# Shaping a minibinder against a DUF3828 protein

Our target is a DUF3828 domain-containing protein from Flavobacteriales. The site is made mostly of loops, with some helical surface, and mixes hydrophobic, polar and acidic side chains.

Here is the target: MKTIKILLALNFIFFFSSAAPKEKKSETNYNTKEITFDKSELAKKWLIKSIENFFKQNEEFPEMSTITTKVYNDYKIDAMNIDMGTDGSLTMQQFNKKWKKKYDVKYAGYDGFLISAQDSGKVIVAKCELLSSKNNVYVFHVIIKDLTYKGTYTRDIKVIESGKSFLIDDVKELN

And here is our starting binder, 77 residues long: MKLKEVKKRIKEFARENSVSDLEEYQEKLKEKVPVEELKLFVLGIDRDEKGRKRVAIRLQMPSGQVNKFIVYPKEEE

Computed backbone of the complex, before any changes:
Amino acid sequence: MKTIKILLALNFIFFFSSAAPKEKKSETNYNTKEITFDKSELAKKWLIKSIENFFKQNEEFPEMSTITTKVYNDYKIDAMNIDMGTDGSLTMQQFNKKWKKKYDVKYAGYDGFLISAQDSGKVIVAKCELLSSKNNVYVFHVIIKDLTYKGTYTRDIKVIESGKSFLIDDVKELN
Amino acid sequence: MKLKEVKKRIKEFARENSVSDLEEYQEKLKEKVPVEELKLFVLGIDRDEKGRKRVAIRLQMPSGQVNKFIVYPKEEE
Repeated sequence: MKTIKILLALNFIFFFSSAAPKEKKSETNYNTKEITFDKSELAKKWLIKSIENFFKQNEEFPEMSTITTKVYNDYKIDAMNIDMGTDGSLTMQQFNKKWKKKYDVKYAGYDGFLISAQDSGKVIVAKCELLSSKNNVYVFHVIIKDLTYKGTYTRDIKVIESGKSFLIDDVKELN
Repeated sequence: MKLKEVKKRIKEFARENSVSDLEEYQEKLKEKVPVEELKLFVLGIDRDEKGRKRVAIRLQMPSGQVNKFIVYPKEEE
């Protein structure tokens, strides 16, 4: 700390407003918050749009692979196919063993992608709150509502950067 | 064909047909609701809290993505 020279200035004017401006180095020097905020805000907007558009599609069979990582897609497909008795289907025990090191498997959900209802109508994102942002990975606490069938779905969703866009890498079904 | 329309047709089939054997029910359903790119499975049968017979249906897309849902077959005798 090169404070010795500054101490003399402090007693006069606490020249140290000047050190403080340079000292804003810890507050302004990285601009890390701005960079993180820009990418997290972009991820948030992408996620909201992706969720709402997924349920608006007029396509015959909307595919979750278009907005998810391959690893999450494979995980969720395995979860949906538990105990089917077909080639590639897993028992619950095999599913848990295969995926427990990568995902918190108790939150996998075994019915549908993003919402667990049999049917969907008008789907909105009622809340999308950033929980964490680190190393191009963004986790959101999300409340999804179906306004037609009056369902409420609480999810923690992990989003990662992928090229110039984003992909969903985990969906924890909290209810 | 949209997933919602396929599900609607399966629900209509269920209202018109009783179930006694799951394999026979599955084959009849596939015949009445032919979807070439999907795999359709009848997973099982049980009764709800009101004693109504219900059947679990599974639609699998070519990607392996699945939609599971419940239908209530016609009551028979």

Every structure and every effect on binding we discuss is computed, not measured. Each round makes its replacements in the running best and is compared with it.

## 1. Arg58Trp

When Arg58Trp is applied, contact with the target should strengthen. On the binder's second strand, arginine lies against target Met84 and hydrogen-bonds to target Asn81. Tryptophan gives up the bond but stays on the methionine, whose greasy side chain plausibly suits a broad ring. Binder Met61 also gains contact with target Glu63. We carry this replacement forward.

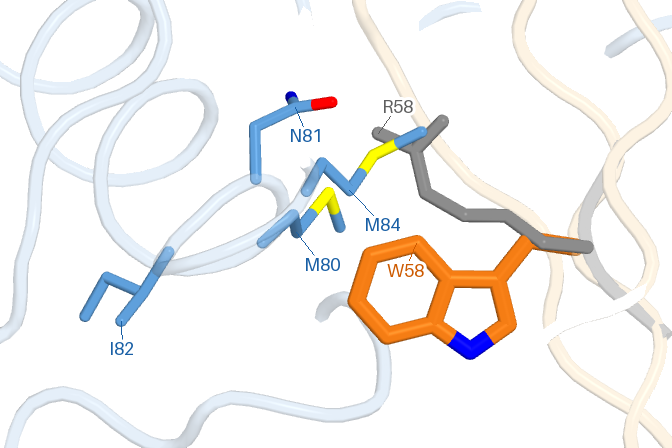
Arg58Trp near target Met80, Asn81, Ile82 and Met84, with the old binder overlaid on the new pose, the old side chain gray, the new one orange and target residues blue. Throughout, dashed lines are the polar contacts of just the one model drawn; the discussion ignores those that don't recur across predictions.

## 2. Gly44Lys and Asn67Phe

Once Gly44Lys and Asn67Phe are introduced, the binder is predicted to hold more tightly. Position 44, on the first strand, has no lasting target contact before or after. On the third strand, Asn67 only grazes target Gln118, whereas phenylalanine settles against target Phe61 and Pro62. Ring packing is the likely explanation, though this round cannot separate the two replacements. We keep both.

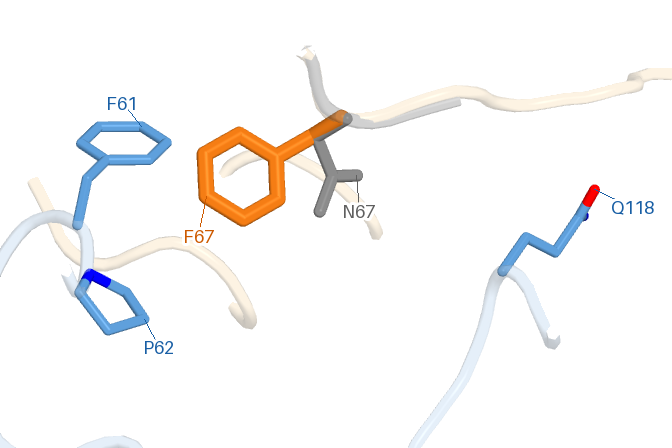
Asn67Phe with target Phe61, Pro62 and Gln118.

## 3. Val35Asn

What Val35Asn does to predicted binding is essentially nothing. At this stage, neither side chain at this loop position engages the target consistently. A salt bridge appears between binder Lys68 and target Asp111 without evident benefit, and valine stays.

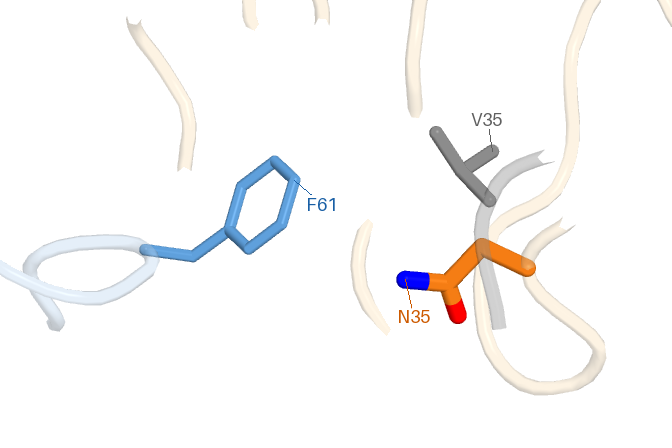
Val35Asn with target Phe61.

## 4. Met1Tyr

With Met1Tyr, modelled affinity will probably decrease. The binder's first residue brushes target Glu60 and Phe61 as methionine, and only Phe61 as tyrosine. Elsewhere, binder Lys68 loses a hydrogen bond to the backbone of target Met80, while two salt bridges form. These mixed changes offer no clear explanation. We keep methionine.

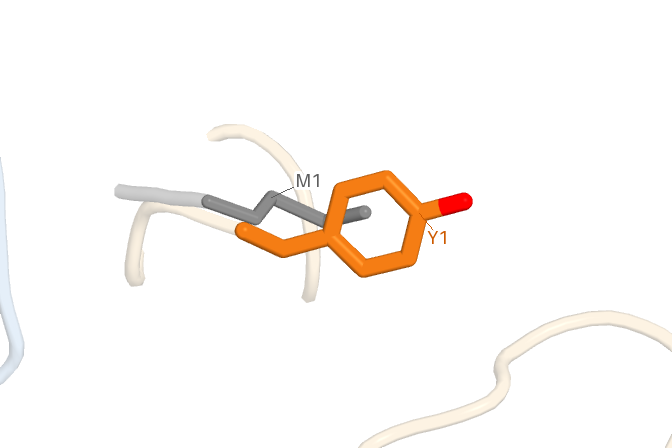
Met1Tyr, with no target residue near enough to draw.

## 5. Phe69Leu

On this prediction, Phe69Leu would make binding stronger. Both side chains, on the third strand, merely skim target Gln118. Binder Glu37, however, now rests on target Phe61, so the smaller residue may help indirectly, by letting the binder settle differently. Leucine joins the running best.

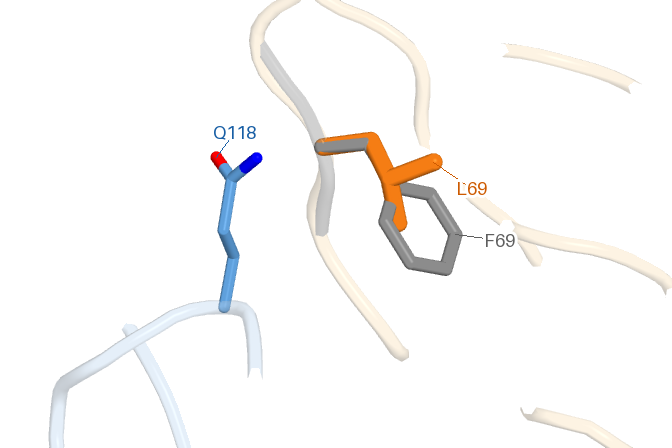
Phe69Leu with target Gln118.

## 6. Lys4Leu

When Lys4Leu is applied, computed binding should persist unchanged. In the first helix, lysine leans on target Asn58 and hydrogen-bonds to the backbone of target Ser120; leucine hardly reaches target Gln57. New contacts from binder Lys2 and Leu3 to target Glu60 may compensate. Lysine remains.

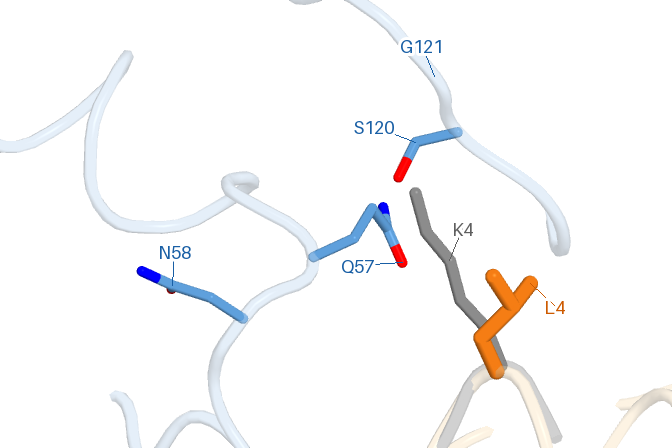
Lys4Leu with target Gln57, Asn58, Ser120 and Gly121.

## 7. Lys11Arg and Val19Ile

Once Lys11Arg and Val19Ile are introduced, we expect neither a tighter nor a weaker binder. Arginine preserves the positive charge on the first helix and its salt bridge to target Asp119. Loop position 19 makes no stable target contact either way. We adopt neither.

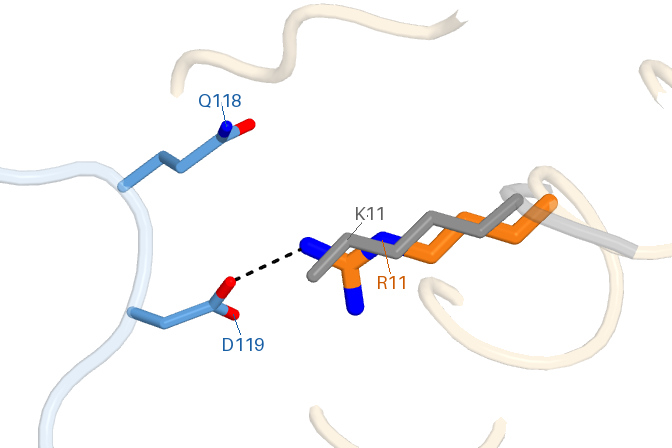
Lys11Arg with target Gln118 and Asp119.

## 8. Val66Phe

What Val66Phe does to modelled binding is reduce it sharply. Valine, on the third strand, fits against target Met80; phenylalanine lies on target Ile77 and Asn81 instead. Binder Gln60 and Gly64 lose their hydrogen bonds to that asparagine, and binder Phe41 leaves target Met84. The ring seems too bulky here, and we retain valine.

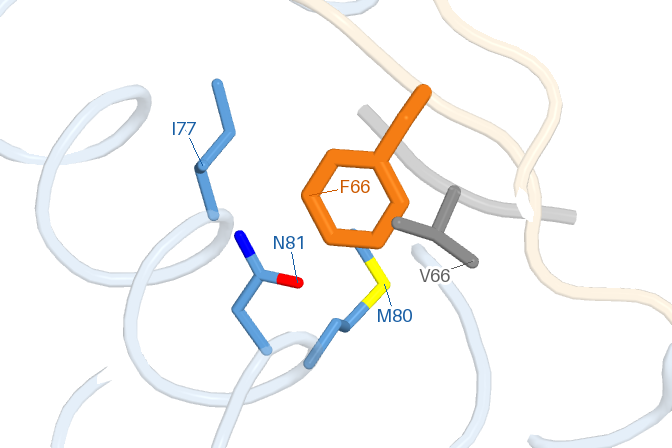
Val66Phe with target Ile77, Met80 and Asn81.

## 9. Leu3Ile

With Leu3Ile, predicted affinity will probably stay put. Both isomers sit against target Phe61 from the first helix, as their similar size and greasiness would suggest. Isoleucine adds a backbone-to-backbone hydrogen bond with target Glu60, to no apparent advantage. Leucine stays.

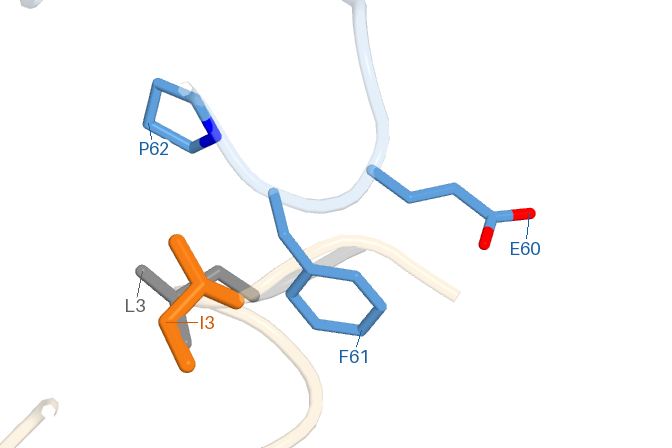
Leu3Ile with target Glu60, Phe61 and Pro62.

## 10. Met1Gly and Phe67Leu

On this prediction, Met1Gly with Phe67Leu would make binding much weaker. Position 1 has only a glancing contact either way. At position 67, leucine abandons target Phe61 and Pro62 for target Gln118. Losing the ring probably matters, but binder Lys2 also changes partners, and the glycine may share the blame. Both are set aside.

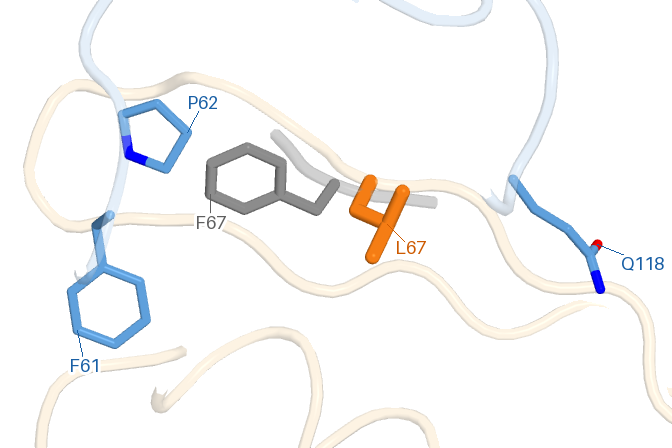
Phe67Leu with target Phe61, Pro62 and Gln118.

## 11. Lys11Val

When Lys11Val is applied, the modelled grip should weaken greatly. Short, uncharged valine cannot form the salt bridge to target Asp119, and contacts with target Asn58, Phe61 and Met80 thin out too. Since arginine is tolerated here, we infer that a long, positive side chain anchors this helix. We keep lysine.

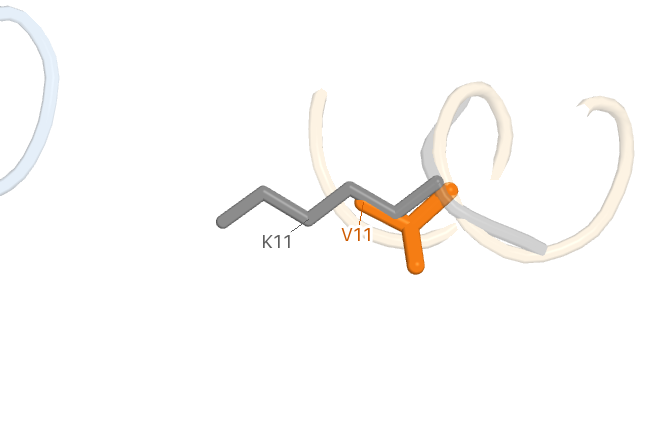
Lys11Val, with the old binder overlaid on the new pose and no target residue near enough to draw.

## 12. Lys4Glu

Once Lys4Glu is introduced, the binder is expected to hold about as well as before. Glutamate trades target Asn58 and Ser120 for target Gln57, and sits near the like charge of target Asp119. Binder Trp58 gains contact with target Met80, perhaps offsetting that repulsion. The running best stands.

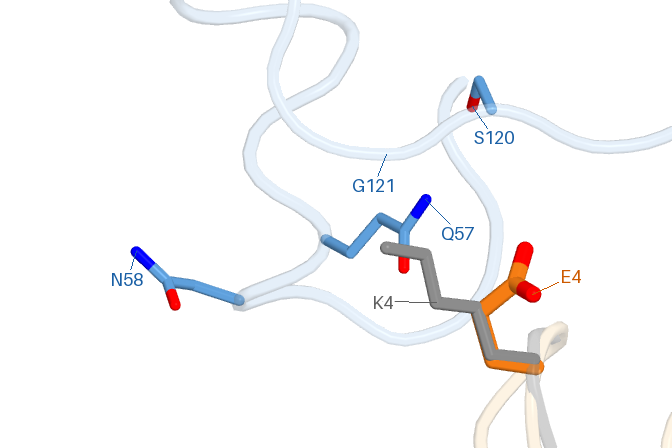
Lys4Glu with target Gln57, Asn58, Ser120 and Gly121.

## 13. Val35Arg and Gly64Ser

What Val35Arg and Gly64Ser do to predicted binding is cut it severely. In the running best, Val35 now touches target Phe61; arginine does not, and binder Glu37 lets go as well. Serine, on the third strand, preserves the backbone hydrogen bond to target Asn81, but its neighbours Gln65 and Val66 come off target Met80. Either replacement could be responsible, and neither is kept.

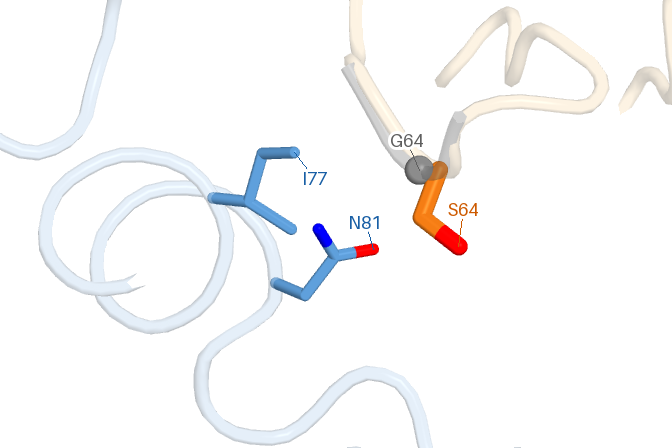
Gly64Ser with target Ile77 and Asn81.

## 14. Leu3Phe

With Leu3Phe, computed affinity will probably fall. The new ring still meets target Phe61, but binder Val35 and Glu37 no longer do, and binder Lys2 leaves target Asn58. A larger side chain may crowd out its partners. We stay with leucine.

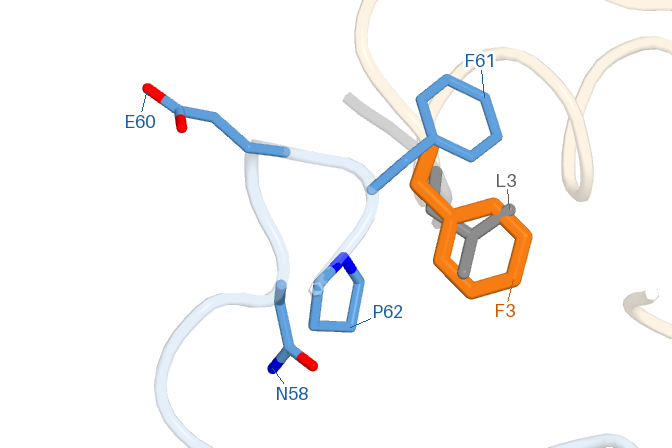
Leu3Phe with target Asn58, Glu60, Phe61 and Pro62.

## 15. Glu37Pro

On this prediction, Glu37Pro would make binding no different. Proline lies against target Phe61 as glutamate does, suggesting that this loop position needs no charge. Binder Val35 slips off that ring at no evident cost. Glutamate remains.

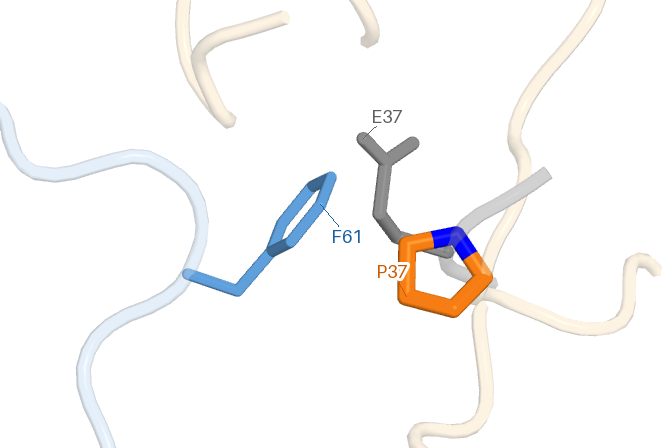
Glu37Pro with target Phe61.

## 16. Leu3His

When Leu3His is applied, binding is expected to weaken. Histidine touches target Pro62 as well as Phe61, yet binder Val35 and Glu37 again lose that phenylalanine. Both rings tried here do this, so an aliphatic shape seems to fit better. Leucine stays.

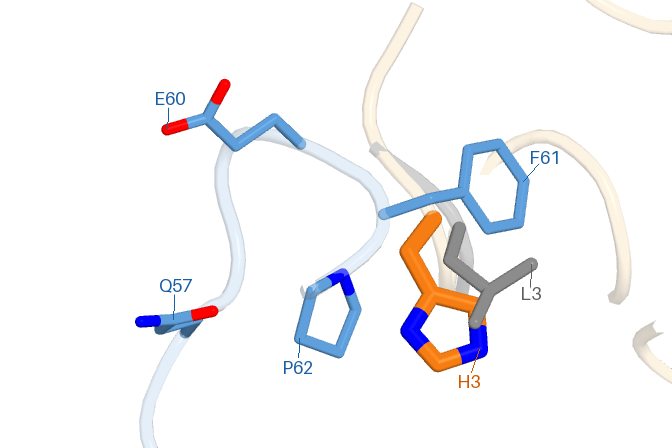
Leu3His with target Gln57, Glu60, Phe61 and Pro62.

## What this target wants

The overall best comes from round 5, carries Gly44Lys, Arg58Trp, Asn67Phe and Phe69Leu, and is predicted to bind far better than the start.

Here is its sequence: MKLKEVKKRIKEFARENSVSDLEEYQEKLKEKVPVEELKLFVLKIDRDEKGRKRVAIWLQMPSGQVFKLIVYPKEEE

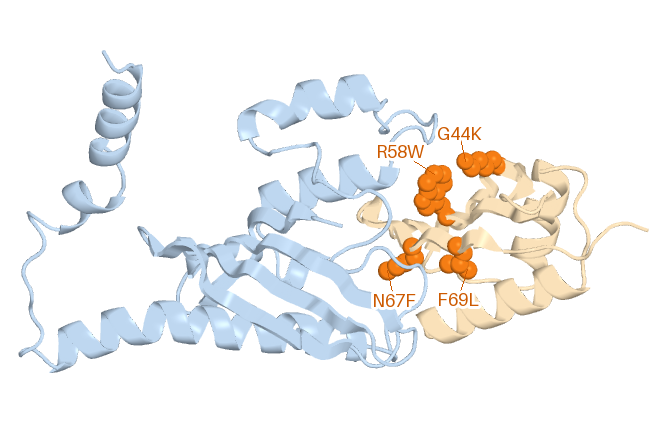
The final complex, with the target pale blue, the binder pale orange and side chains that differ from the start as orange spheres.

The predictions favor a hydrophobic cluster around target Phe61, with leucine or isoleucine at binder position 3 and, judging from paired replacements, phenylalanine at 67. Along target Met80, Asn81 and Met84, they favor tryptophan at binder position 58 and compact valine at 66, with binder Gln60 and Gly64 supplying hydrogen bonds. They also favor lysine or arginine at binder position 11, facing target Asp119, and leucine over phenylalanine at 69. Binder positions 4 and 37 look more forgiving.

The same predictions steer us away from rings at binder positions 3 and 66, tyrosine at 1 and losing the charge at 11, and from the pairs Met1Gly with Phe67Leu and Val35Arg with Gly64Ser. Extra salt bridges turn up even in designs computed to bind worse, so they seem a poor trade for well-fitted packing.